Designing a minibinder against a DUF2185 domain-containing protein

We start with a helical minibinder of 79 residues, whose second helix lies across strands and loops of the target, a DUF2185 domain-containing protein from Pseudomonadota.

The target sequence is: MSFPDNLSVITCRCVLEAKKPVLFVSHSGGDWQMYCDDANHDFEDEEAIKSELIVVHVAHLVAQDATLNDIADLPVDMGAERSQISGSWIRFENTDEV

The starting binder is: MLSKREQIVAKLREILRIIRNSGVSSAVFILARYYLLRIGRGKKDSIEQVRILAERFIKSEKNKKRVFELLREIRAILN

The two are predicted to dock like this:
């Protein structure tokens, strides 16, 4: 139960910098998004948004937090969330598309 | 006779469609989509974040007002 080698995901800067854990994950349309589940991301302008949303290999995030492997089998069009890094993942159907 | 869940999902999809068709950048769209997914999970605080994104980045007053209206309806259902 691991992610494919060199899979690219979208994350936020606070996760990349290991300031906050991944708490909210979406697998939609072949894209993976992995966020800290904080509503307070900076989006004052487009450059701030671009600097906040970062594409990385998922292996970098797994090296920071191996519990991400627990949802490596998350099907397309599903998401997963947890309340804290050691918490259980709750899986749900995405609302945004097929 | 849609359930509350079905009403919210329909409104979230319409908001996403409007934002997609409002000429916003990919980065703005991706962030809006994230917040809309959070609203679908009952995270009410993301309603304000989508409103701010629409206010700042949608130029069409018609499209912006429609997004605001849908967000108000979602808030009413979630309360």
């Amino acid at each position: 139960m691991s992610f494919p080698d060199n899979l690219s995901v979208i994350t936020c800067r606070c996760v990349l910098e290991a300031k906050k854990p991944v708490l909210f994950v979406s697998h939609s349309g072949g894209d993976w998004q992995m966020y800290c589940d904080d509503a307070n991301h900076d989006f004052e302008d487009e450059e701030a948004i671009k600097s906040e949303l970062i594409v990385v290999h998922v292996a970098h995030l797994v090296a920071q937090d191996a519990t991400l492997n627990d949802i490596a089998d998350l099907p397309v069009d599903m998401g997963a969330e947890r309340s804290q890094i050691s918490g259980s993942w709750i899986r749900f159907e995405n609302t945004d598309e097929v | 006779m849609l359930s509350k869940r079905e009403q919210i999902v329909a409104k979230l999809r319409e908001i996403l469609r409007i934002i997609r068709n409002s000429g916003v950048s990919s980065a703005v769209f991706i962030l809006a989509r994230y917040y809309l997914l959070r609203i679908g999970r009952g995270k009410k605080d993301s309603i304000e974040q989508v409103r701010i994104l629409a206010e700042r980045f949608i130029k069409s007053e018609k499209n912006k007002k429609r997004v605001f209206e849908l967000l108000r309806e979602i808030r009413a259902i979630l309360n």

The binder's second and third helices gather around target Phe43, while its first helix meets the target's acidic tail. Binder Arg38, Arg41 and Lys43 face target Asp37 and Glu81. All the structures and effects here come from computation, and none from experiment.

Each candidate is compared with the parent sequence, the best design so far. We first change binder Ile30 to Thr, Leu31 to Ala and Tyr35 to Met. Ile30 touches target Ile10 and Leu53, Leu31 touches target Phe43 and Ile49, and Tyr35 rests on target Ala39 and Phe43, hydrogen bonding to the Ala39 backbone. The combination is predicted to strengthen binding and becomes the parent sequence. Thr30 and Ala31 keep their neighbors, Met35 keeps Phe43, and binder Tyr34 now reaches target His41 and Phe43. Smaller side chains may let the helix settle, though we cannot yet credit any single substitution.

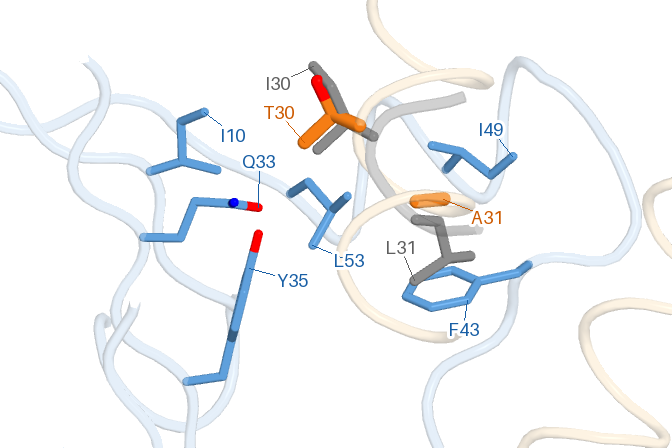
Ile30 to Thr and Leu31 to Ala near target Ile10, Phe43, Ile49 and Leu53, with old side chains gray, new ones orange and target residues blue. Only one of the repeated predictions is pictured each time, with dashes for its possible hydrogen bonds; the discussion ignores those that don't recur across predictions.

Next we change binder Ile52 to Met, at a position that now has no stable target contact. Predicted binding stays about level, so we keep Ile52. Methionine finds no lasting partner either, which probably explains the indifference.

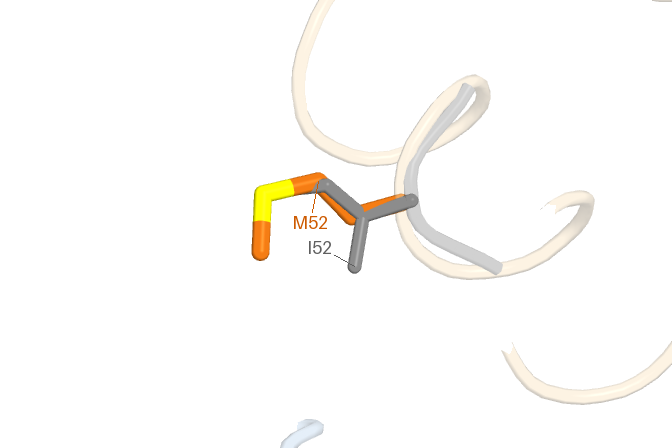
Ile52 to Met, with no target residue close enough to draw.

What happens when we return binder Met35 to Tyr, replacing the methionine beside target Phe43? By the model, this candidate is less likely to bind, and Met35 stays. Tyrosine regains its hydrogen bond to the target Ala39 backbone, but binder Gln49 loses its own, and binder Val28 and Ala31 lose some packing. This comparison isolates a benefit of methionine, perhaps because the rigid ring displaces its neighbors.

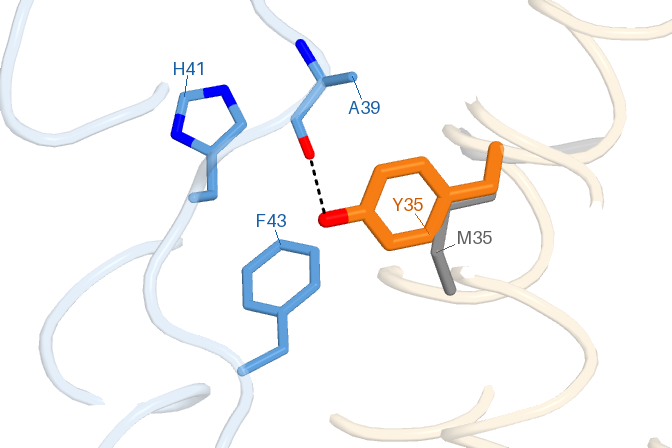
Met35 to Tyr beside target Ala39, His41 and Phe43.

Binder Arg13 forms a salt bridge with target Glu97, and we try Arg13 to His. The prediction hardly moves, leaving the parent sequence in place. Histidine hydrogen bonds to the backbone of target Thr95 and Glu97 and touches Val98, which may repay the lost charge pair.

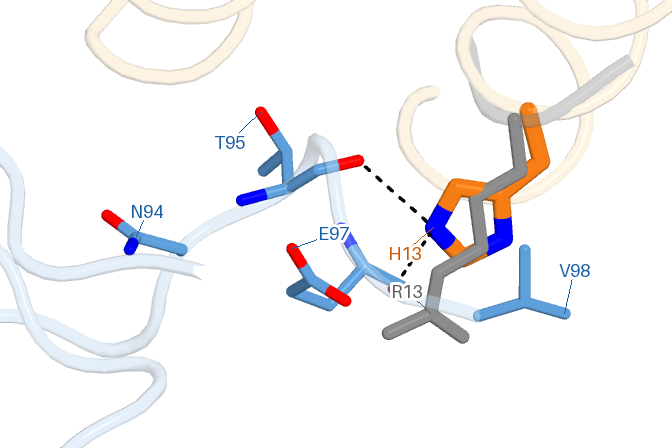
Arg13 to His near target Asn94, Thr95, Glu97 and Val98.

We then combine binder Arg17 to Lys, Val24 to Ile and Ala27 to Gln. Arg17 and Val24 lack consistent contacts, and Ala27 only grazes target Ile49, Lys50 and Leu53. Expected binding is similar, and none is retained. Gln27 merely brushes Ile49 and Leu53 while the others remain unengaged, so there seems little to gain or lose.

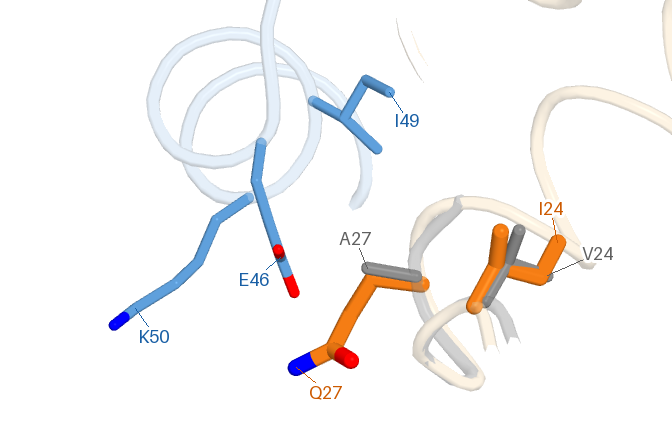
Ala27 to Gln and Val24 to Ile near target Glu46, Ile49 and Lys50.

Binder Leu12 to Val shortens a side chain in faint contact with target Thr95. The model sees no clear difference, so Leu12 remains. Valine touches Thr95 just as lightly, suggesting that little rests on this contact.

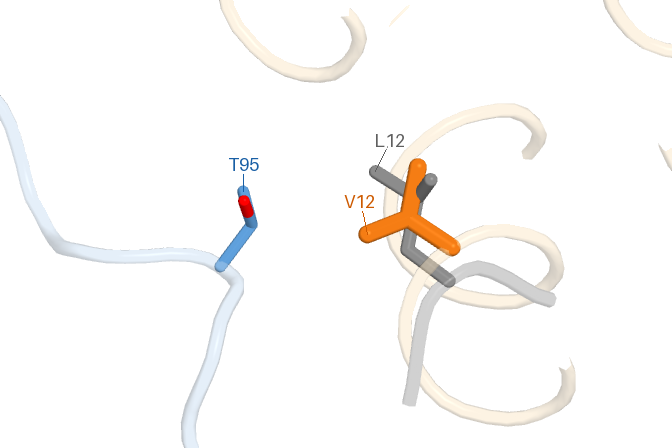
Leu12 to Val beside target Thr95.

Now consider binder Val28 to His, where valine lies against target Glu46. This substitution is predicted to weaken binding and is dropped. Histidine leans on target Ile49 instead, and the hydrogen bond from binder Ser25 to Glu46 disappears. The larger ring may unsettle the start of the second helix.

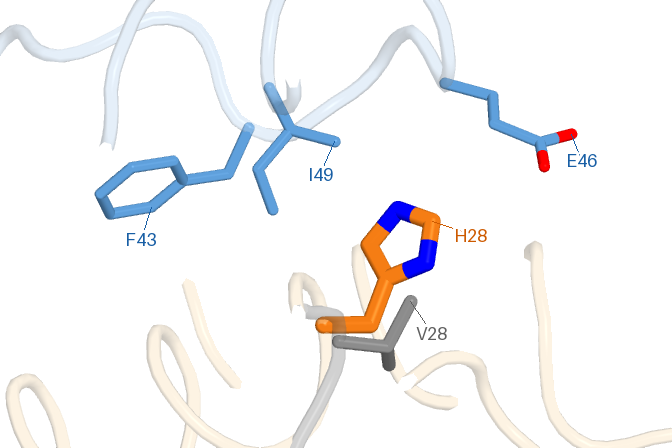
Val28 to His near target Phe43, Glu46 and Ile49.

Another candidate joins binder Tyr34 to Met, Arg41 to Glu and Gln49 to His. Tyr34 contacts target Tyr35, His41 and Phe43. Arg41 lies on target Phe24 and Phe92 and pairs with Glu81, while Gln49 hydrogen bonds to the target Ala39 backbone. The model finds this candidate far less likely to bind, and it is discarded. It cannot be placed reliably, so we have no new contacts to read. Repulsion between Glu41 and target Glu81 is plausible, but the three effects cannot be separated.

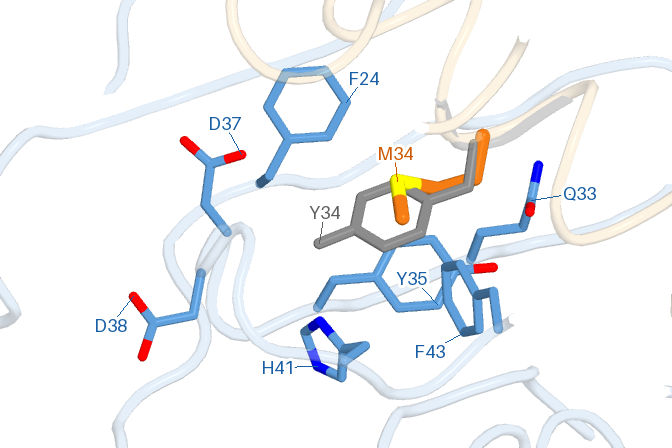
Tyr34 to Met, laid onto the earlier design's pose, near target Tyr35, Asp37, His41 and Phe43.

Binder Glu69 to Lys reverses a charge on the fourth helix, where glutamate has no regular target partner. Computed binding is essentially unchanged, and Glu69 stays. Lysine also goes unpartnered, suggesting that positive charge needs an acid within reach to help.

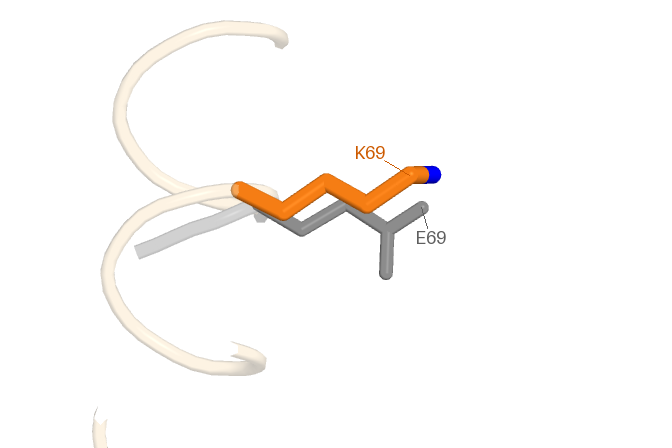
Glu69 to Lys, with no target residue near enough to show.

On the first helix, binder Leu16 to Lys replaces a residue resting against target Asp96 and Val98. This candidate is more likely to bind, by the model, and becomes the parent sequence. Lysine forms salt bridges with target Asp96 and Glu97 and hydrogen bonds to the Asp96 backbone. It probably suits the acidic tail because its carbon chain can still pack while its tip supplies charge.

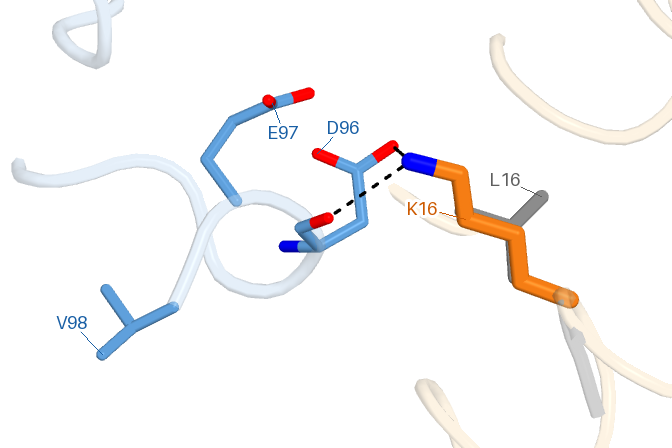
Leu16 to Lys beside target Asp96, Glu97 and Val98.

Binder Arg33 now hydrogen bonds to target Ser28 and pairs with Asp31. Changing Arg33 to Asp leaves predicted binding much the same, so arginine is kept. Aspartate hydrogen bonds to target Gln33 instead, but the contacts do not really explain why reversing the charge costs so little.

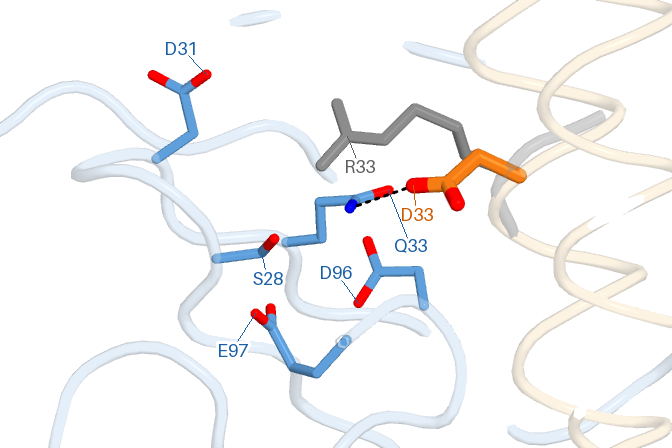
Arg33 to Asp near target Ser28, Asp31 and Gln33.

We next test binder Arg41 to Val, at the site touching target Phe24, Phe92 and Glu81. The substitution is predicted to weaken binding greatly, and we keep Arg41. Valine still touches both rings, but the salt bridge is gone, as are the hydrogen bonds from binder Tyr34 to the backbone of target Asp37 and Asp38. Arginine's reach and charge appear to anchor this region, which also fits the earlier candidate carrying glutamate here.

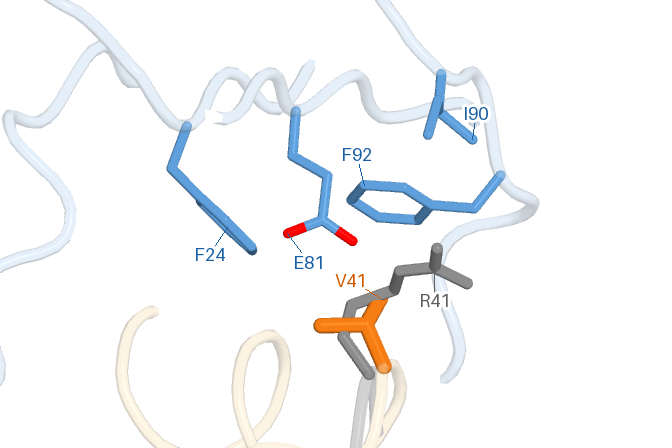
Arg41 to Val among target Phe24, Glu81, Ile90 and Phe92.

Binder Gln49 touches target Ala39 and hydrogen bonds to the backbone of Ala39 and His41. With Gln49 to Val, the model predicts stronger binding, and we have a new parent sequence. Valine gives up those hydrogen bonds and nestles against target Ala39 and Phe43. Compact nonpolar packing may be worth more here than polar bonds that must compete with water.

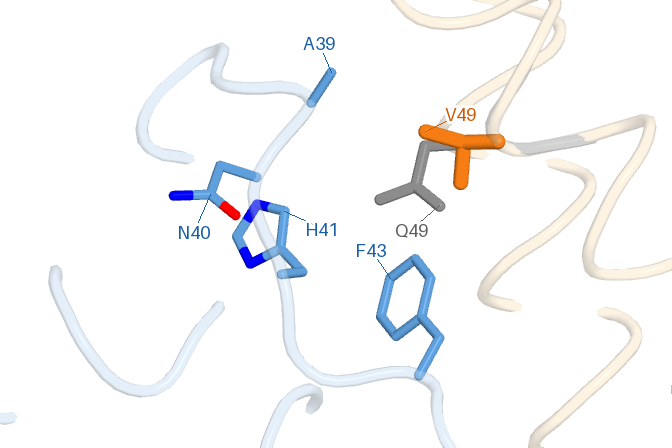
Gln49 to Val near target Ala39, His41 and Phe43.

Binder Leu37 to Arg alters a residue lying against target Phe24, Asn94 and Asp96. Modelled binding holds steady, and Leu37 is retained. Arginine keeps Phe24 and hydrogen bonds to target Ser28, while binder Arg33 trades its salt bridge with target Asp31 for one with Glu97. The gains and losses seem to cancel.

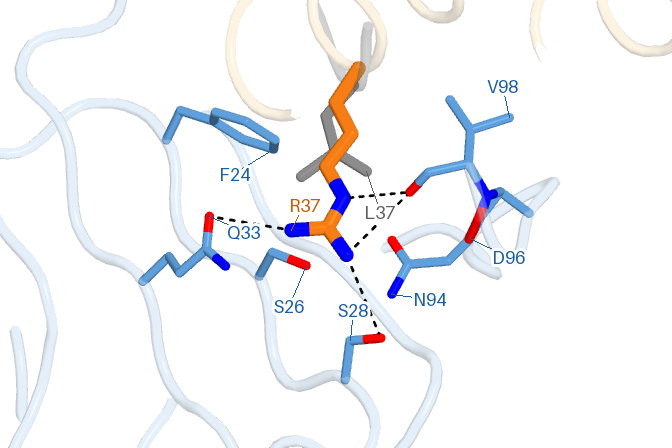
Leu37 to Arg near target Phe24, Ser28, Asn94 and Asp96.

We revisit binder Ile52 to Met in the current parent sequence, where isoleucine still lacks a persistent contact. Again the prediction is about even, and Ile52 stays. Methionine remains unengaged, so the intervening substitutions seem to have given it no role.

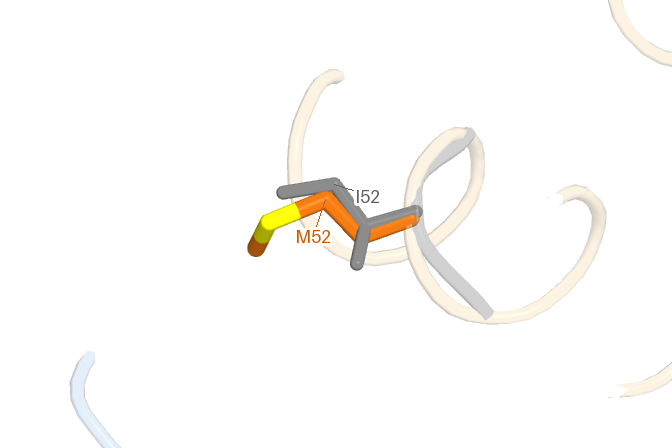
Ile52 to Met, with no target residue within drawing distance.

Binder Arg20 to Tyr replaces a side chain that only skims target Val98. This candidate is about as likely to bind, by the model, and is not adopted. Tyrosine makes no lasting contact, probably because it sits at the rim of the interface.

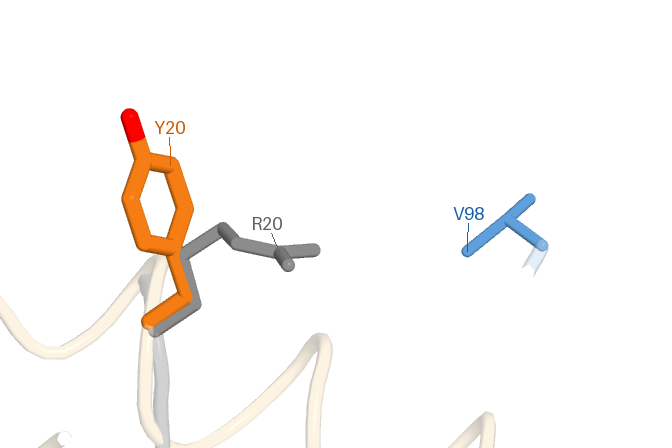
Arg20 to Tyr near target Val98.

The best design therefore carries Ile30 to Thr, Leu31 to Ala, Tyr35 to Met, Leu16 to Lys and Gln49 to Val. It is predicted to bind far better than the starting design, and its interface is modelled with confidence.

Its sequence is: MLSKREQIVAKLREIKRIIRNSGVSSAVFTAARYMLLRIGRGKKDSIEVVRILAERFIKSEKNKKRVFELLREIRAILN

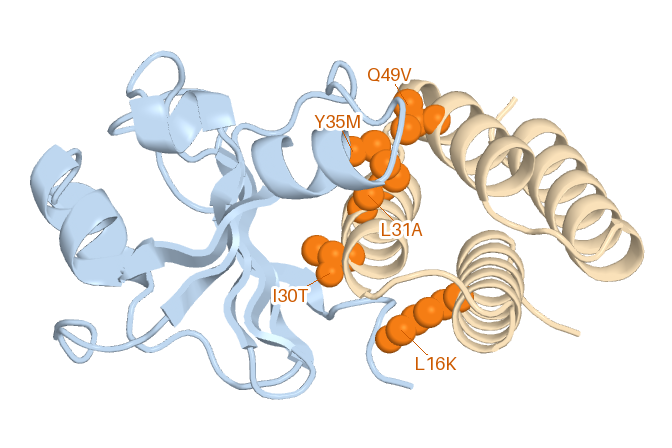
The whole final complex, with the target pale blue, the binder pale orange and side chains that differ from the start as orange spheres.

So what does this target want? The predictions favor long, positive side chains placed directly at its acids, above all binder Arg41, which lies over target Phe24 and Phe92 to reach Glu81, and binder Lys16 at target Asp96. Binder Tyr34, Arg38 and Lys43 also engage the loop around target Asp37, though none was tested alone. Around target Phe43, the predictions favor modest nonpolar side chains, binder Met35 and Val49, accompanied by Ala31 and the nearby Thr30, whose separate contributions are unknown.

They argue against tyrosine at binder position 35, histidine at 28 and especially the loss of arginine at 41. They also suggest expecting little from positions that scarcely reach the target, and weighing any new hydrogen bond against the packing it may disturb.